Q: The target is a DUF7832 domain-containing protein from Methylococcaceae, possibly just one domain of it, and the binder is a nanobody.

Target: MSYDQGYWHTDECSKQGLPEENAATHIAVYVLWCIKRNFLSDEMEQLDPEALRQVRGGQLSAAQYFENSMDWKFGEWCLNDAGNQFTLAYYDNYLADIYQYFPSIVYGKWSELDANSVTEFLDSKYLDFTQGKFRKKKPWWRFW

Starting nanobody: EVQLVESGGGLVQAGGSLRLSCVASGITIEVSAIAWYRQPPGNERDWVATIIGGLTDYADSVKGRFTVSRDNAKNTLYLQMNSLEPEDTATYYCWDHDREIWGQGTLVTVSS

Computed backbone of the complex, before any changes:
């Protein structure tokens, strides 16, 4: 199950006259946060460990990592259990929150954004989650 | 294996101070969501404080008196408790939210 993909946003990004690589900026910021929190799955940690080390060292942007190593696809296979429990509960709200509080990252240029402000905001949302302020969602294949 | 080990509990007079430690192994506290809870005698565990990244939050009953901090080099979480009241008497526990792991607890007794 995919939470989001850069490919889902290229048409709307292009309609606004923006470069297609900007279609995934908001996803890459979320992925950066997951990397900072050690939320990647074991499989994802092993997929491209050199690129991941470079993201952690600051030599590679999370935007490049998301495009090149994650194939612009963000889904449940990317995260460990803690990451998925939060992301299933929150990610729909993340899209609304970035439109409201961080409109510059919506189709924004990676080199011009303040990623730290968004990752600090995500830390605050995770804090709320740990205190039971979000309803956990079941995956759609578990409704019965 | 993930372990959390609390220490620093003991007997203290009302108005006094005490500093608890939680030493972690098998996890990195810098990137973890870690909380302090307490269990008063004969009662359920109550949330005290949580730290995630640079953010801290506290129960209303301890705001202004308790402070959470950590030493990343020692992989240790601290709870500084000031202006202690008899109602603070409890066994204090670390909790790692991400792995749902409890420590074994350390007893704090505040005498009047």
């Amino acid at each position: 199950m995919s939470y989001d993909q850069g490919y889902w946003h290229t048409d709307e990004c292009s309609k606004q006259g923006l470069p297609e690589e900007n279609a995934a900026t908001h996803i890459a910021v979320y992925v950066l946060w997951c990397i900072k929190r050690n939320f990647l799955s074991d499989e994802m940690e092993q997929l491209d460990p050199e690129a991941l080390r470079q993201v952690r060292g600051g030599q590679l942007s999370a935007a490049q990592y998301f495009e090149n190593s994650m194939d612009w696809k963000f889904g449940e296979w990317c995260l460990n259990d803690a990451g998925n429990q939060f992301t299933l509960a929150y990610y729909d709200n993340y899209l609304a929150d970035i439109y409201q509080y961080f409109p510059s990252i919506v189709y924004g240029k990676w080199s011009e954004l303040d990623a730290n402000s968004v990752t600090e905001f995500l830390d605050s949302k995770y804090l709320d989650f740990t205190q039971g302020k979000f309803r956990k969602k079941k995956p759609w294949w578990r409704f019965w | 294996e993930v372990q959390l080990v609390e220490s620093g509990g003991g007997l203290v007079q009302a108005g006094g101070s005490l500093r608890l430690s939680c030493v972690a192994s098998g996890i990195t506290i810098e990137v973890s969501a870690i909380a302090w809870y307490r269990q008063p005698p004969g009662n359920e565990r109550d949330w005290v404080a949580t730290i995630i990244g640079g953010l801290t939050d506290y129960a209303d009953s301890v705001k202004g008196r308790f402070t959470v901090s950590r030493d990343n080099a020692k992989n240790t979480l601290y709870l500084q408790m000031n202006s202690l009241e008899p109602e603070d008497t409890a066994t204090y526990y670390c909790w790692d939210h991400d792995r749902e792991i409890w420590g074994q607890g350390t007893l704090v007794t505040v005498s009047s």

Where do they meet?

A: On a mostly helical site. With each chain numbered sequentially, the nanobody's CDR2 covers target D123, S124, Y126, L127 and Q131. CDR1 reaches target N38 and Y126, CDR3 meets A82, Y126, F129 and T130, and framework W47 rests on Q131. The structures and outcomes here are all computed, and none is measured. Each variant mutates the nanobody and is compared with the best design so far, the parent sequence.

Q: L55 in CDR2 lies against target D123 and S124. What does L55→Q do?

A: The modelled interaction gets weaker. Glutamine reaches the same residues, so leucine's nonpolar bulk probably covers this patch better than a flexible amide.

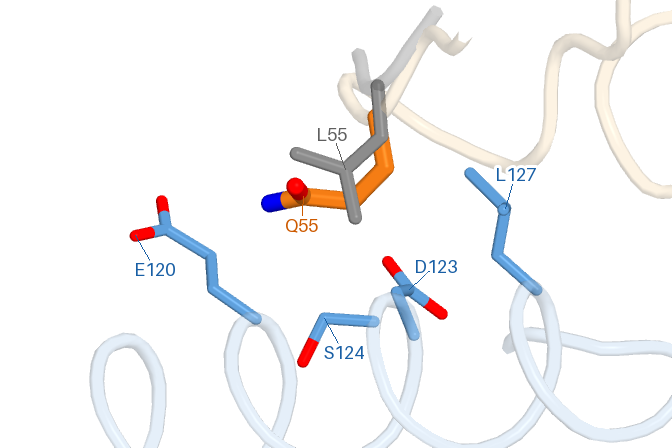
L55→Q near target D123 and S124, with the old side chain gray, the new one orange and target residues blue. The close-ups each come from a single predicted structure, whose polar contacts are dashed; the text follows the consensus of the predictions, so the two can differ.

Q: What about G53→S + L55→Y? Besides changing that leucine, it replaces a glycine that grazes target R37 and D123.

A: This variant is predicted to bind much more weakly, with no reliable placement on the target. Two larger side chains may crowd CDR2, but either could be responsible.

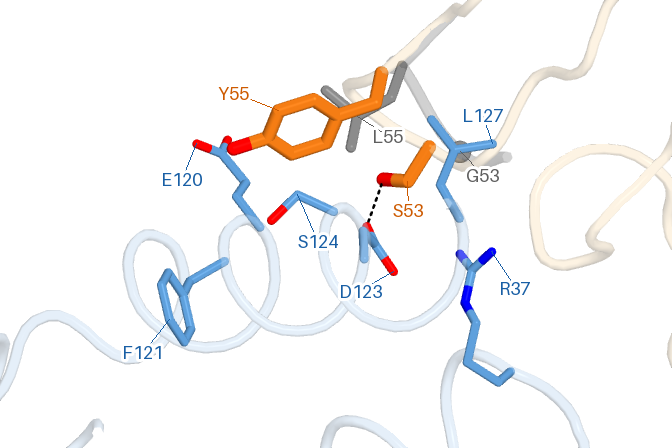
G53→S + L55→Y with target R37, D123 and S124.

Q: A33 touches target Y126, T50 touches L127, and L55 touches D123 and S124. How does A33→M + T50→V + L55→Y fare?

A: The modelled interaction gets far weaker, and the docking is uncertain. Methionine and tyrosine may need more room than is available, while valine removes a hydroxyl. Their effects cannot be separated.

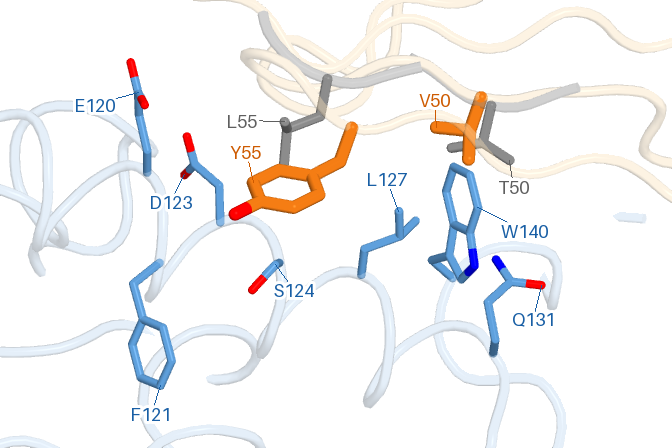
L55→Y and T50→V near target D123, S124 and L127.

Q: And I52→L + D98→T? I52 sits against target D123, Y126 and L127, while D98 contacts A82 and hydrogen-bonds to Y126.

A: Predicted binding is much weaker, and no dependable complex emerges. Both mutations reshape residues that touch target Y126, which may disturb the fit around its ring.

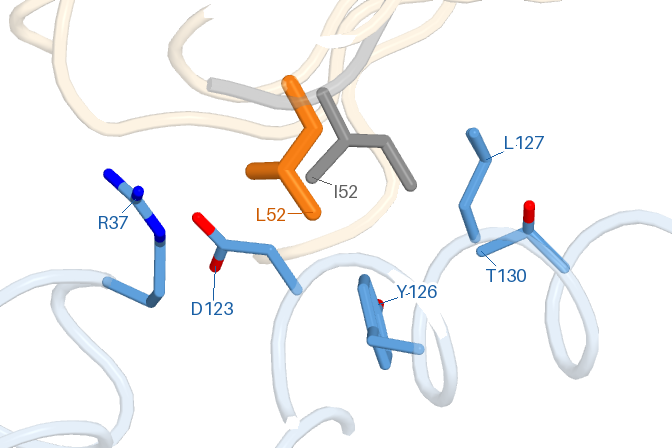
I52→L near target D123, Y126 and L127.

Q: G53→E + L55→I + D57→N changes the CDR2 residues by target R37, D123 and S124, plus an aspartate that touches L127 and hydrogen-bonds to Q131. What happens?

A: The modelled interaction weakens sharply, leaving no trustworthy pose. Glutamate near the target's acidic D123 could be repelled, though the other mutations may matter as much.

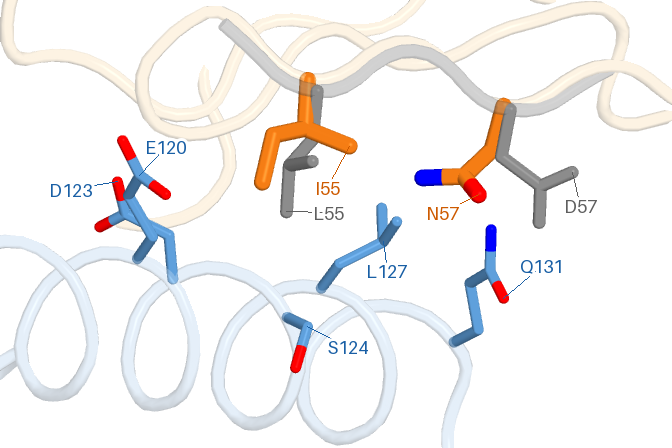
L55→I and D57→N overlaid on the parent's pose, near target D123, S124, L127 and Q131.

Q: V31 in CDR1 rests on target N38. What comes of V31→P?

A: It is predicted to bind much more tightly and becomes the parent sequence. P31 keeps the N38 contact, lies against target R37 and forms a backbone hydrogen bond to it. The nanobody's I52 now reaches R37 too. Proline restricts the backbone, plausibly holding CDR1 in a shape that suits this arginine.

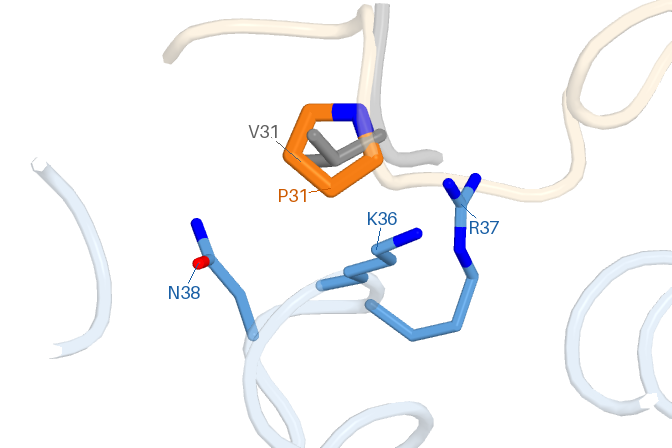
V31→P with target K36, R37 and N38.

Q: What of P31→V + E100→K? P31 holds target R37 and N38, and E100 in CDR3 only brushes Q85.

A: The modelled interaction gets weaker. Valine touches R37 and N38, but the backbone hydrogen bond and I52's contact with R37 disappear. K100 stays marginal, so losing proline is the likelier cause.

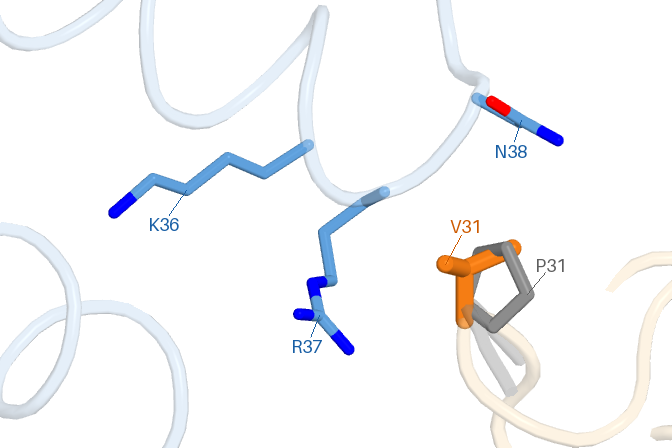
P31→V with target K36, R37 and N38.

Q: T50 contacts target L127, which T56 just skims. How does T50→V + T56→G turn out?

A: It is predicted to bind far more weakly, without a credible docking position. Glycine may loosen CDR2, or T50's hydroxyl may matter. T50→V has now appeared in two much weaker variants, but never alone.

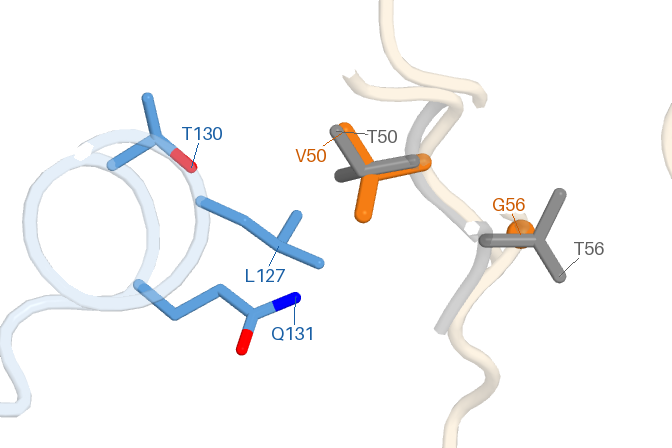
T50→V + T56→G overlaid on the parent's pose, near target L127, T130 and Q131.

Q: H97 in CDR3 hydrogen-bonds to target Y126 and leans on F129 and T130. What is the effect of H97→Q?

A: A large weakening of the modelled interaction. Glutamine retains only T130, and the neighbouring D98 stops nestling against target Y126. Histidine's flat ring seems to combine packing with a well-aimed hydrogen bond, which the amide does not reproduce.

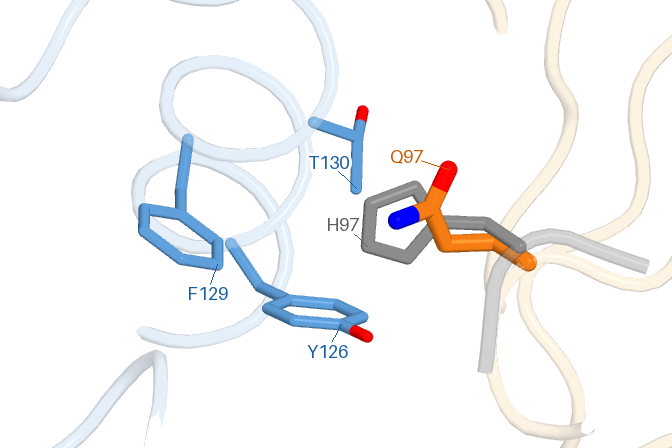
H97→Q with target Y126, F129 and T130.

Q: And P31→I + L55→D, changing the residues against target R37 and N38 and against D123 and S124?

A: Predicted binding becomes much weaker, and the placement is unreliable. Both positions have already favored their current residues. Isoleucine lacks proline's backbone constraint, and aspartate would bring negative charge up to target D123.

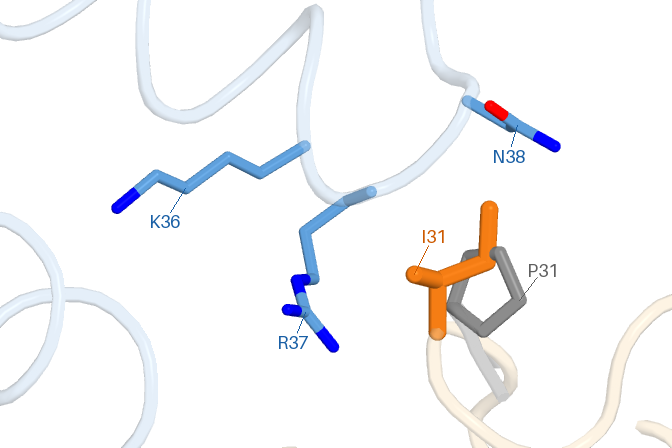
P31→I overlaid on the parent's pose, near target K36, R37 and N38.

Q: T28 in CDR1 has no lasting contact with the target. What does T28→D do?

A: The modelled interaction stays about the same, and the parent sequence is kept. Aspartate finds no steady partner either, which probably explains the lack of effect.

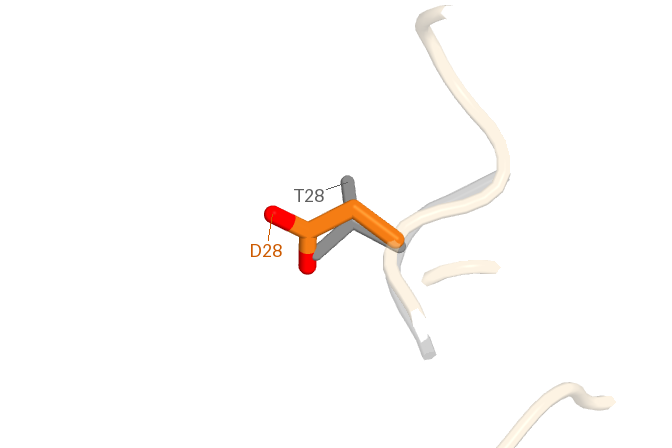
T28→D, with no target residue close enough to draw.

Q: How about I52→V + G53→A + E100→K? I52 now touches target R37, Y126 and L127, G53 grazes R37 and D123, and E100 brushes Q85.

A: The modelled interaction gets stronger, and all three carry forward. V52 contacts D123, Y126 and L127, A53 settles against D123, and K100 remains peripheral. The nanobody's E30 also gains a salt bridge to target R37. Trimming a carbon at 52 and adding one at 53 may improve the fit, though no single mutation can be credited.

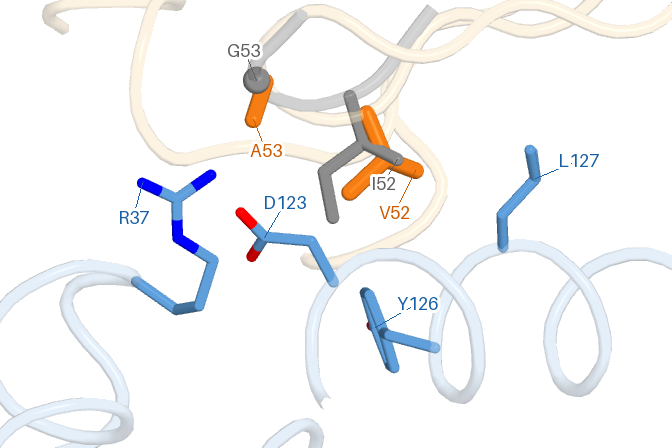
I52→V and G53→A with target R37, D123, Y126 and L127.

Q: E30 makes that salt bridge with target R37. What happens with E30→W?

A: The variant is predicted to bind much more weakly. Tryptophan hardly reaches R37, and A53 loses its hold on target D123. Replacing the charge with a bulky ring apparently costs the ion pair and unsettles CDR2.

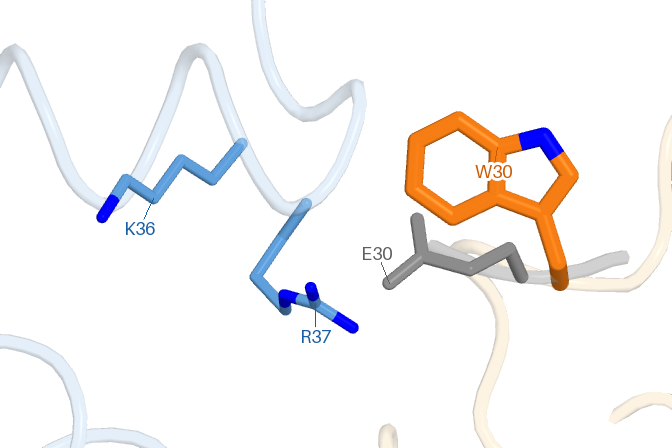
E30→W with target K36 and R37.

Q: T50 touches target L127, while D57 now contacts L127 and Q131 and forms a salt bridge with K133. What about T50→V + D57→Y?

A: The modelled interaction gets far weaker, with no convincing pose. Tyrosine cannot supply the charge that pairs with K133, but the recurring T50→V is also a suspect.

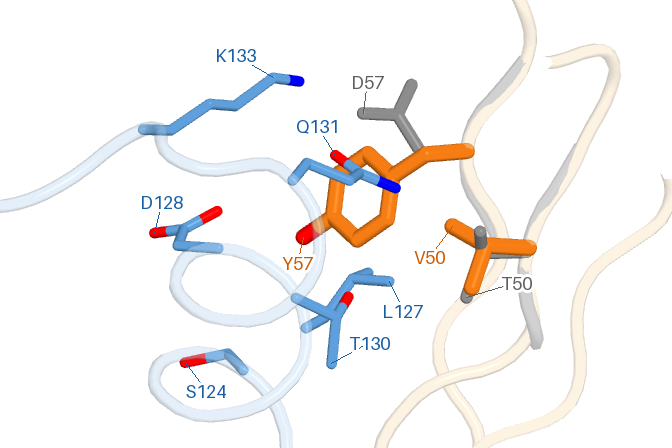
T50→V + D57→Y overlaid on the parent's pose, near target L127, Q131 and K133.

Q: Neither I34 in CDR1 nor G54 in CDR2 touches the target consistently. How does I34→L + G54→S fare?

A: It is predicted to bind more tightly and becomes the parent sequence. Neither new residue makes a steady target contact, so contacts do not explain the gain. An effect on loop shape is possible.

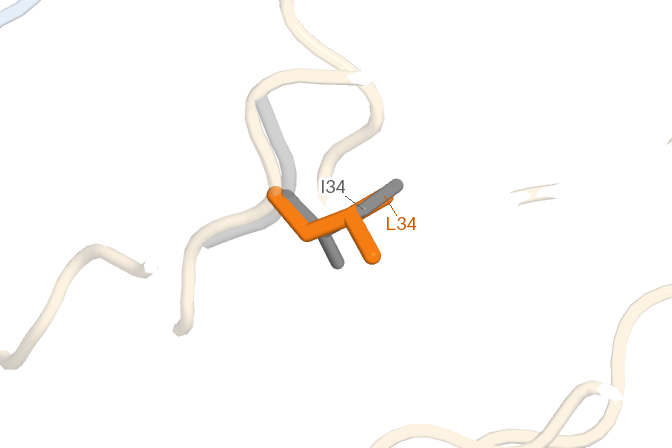
I34→L, with no target residue close enough to draw.

Q: D98 lies against target A82 and Y126 and hydrogen-bonds to the tyrosine. What does D98→N do?

A: Predicted binding gets weaker. Asparagine preserves those contacts, but the nanobody's H97 loses its own hydrogen bond to Y126. The carboxylate may help organize both CDR3 residues around that tyrosine.

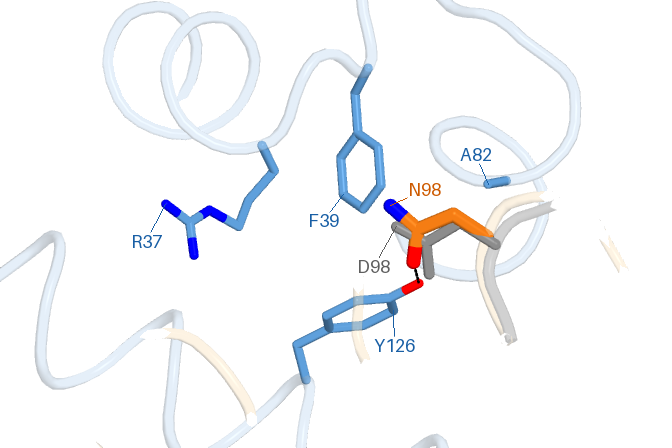
D98→N with target R37, F39, A82 and Y126.

Q: R99 in CDR3 makes only glancing contact with target N38. And R99→K?

A: The modelled interaction is essentially unchanged, so R99 stays. Lysine keeps the charge and has no steady target contact, suggesting that the touch on N38 contributes little.

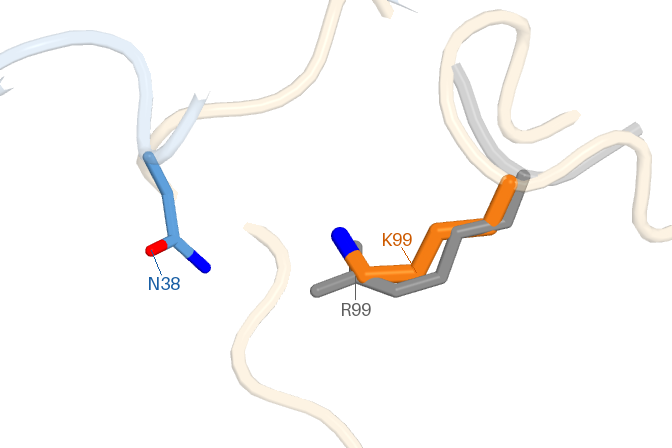
R99→K near target N38.

Q: Which design is best overall?

A: The one carrying V31→P + I34→L + I52→V + G53→A + G54→S + E100→K. It is predicted to bind much more tightly than the start, with a confidently modelled interface.

Final nanobody: EVQLVESGGGLVQAGGSLRLSCVASGITIEPSALAWYRQPPGNERDWVATIVASLTDYADSVKGRFTVSRDNAKNTLYLQMNSLEPEDTATYYCWDHDRKIWGQGTLVTVSS

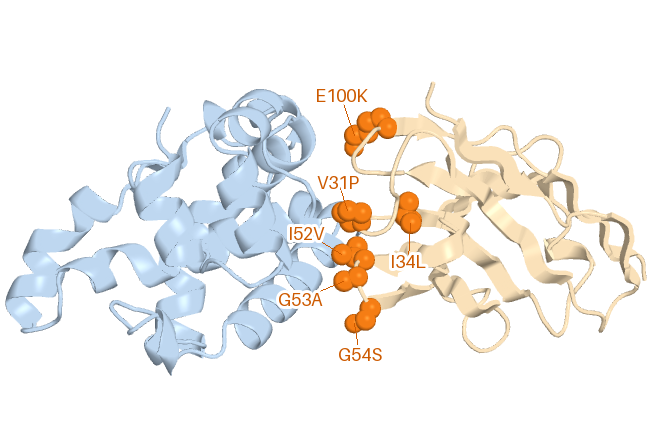
The final complex, with the target pale blue, the nanobody pale orange and side chains that differ from the start as orange spheres.

Q: What does this target want from a binder?

A: The predictions favor a close fit around target Y126, with the nanobody's H97 and D98 hydrogen-bonding to it and A33 and V52 alongside. At target R37 and N38 they favor proline at 31, the clearest single gain. They also prefer glutamate to tryptophan at 30, although its salt bridge is not among the final design's main contacts.

Along target D123, S124 and L127, they favor modest nonpolar side chains at 52, 53 and 55, with T50 retained. Beyond these, W47 rests on target Q131 and D57 pairs with K133.

The predictions argue against amides at 55, 97 and 98. Bulky residues at 33, 55 or 57, acids facing target D123, and valine at 50 also look unfavorable, though those appear only in combinations.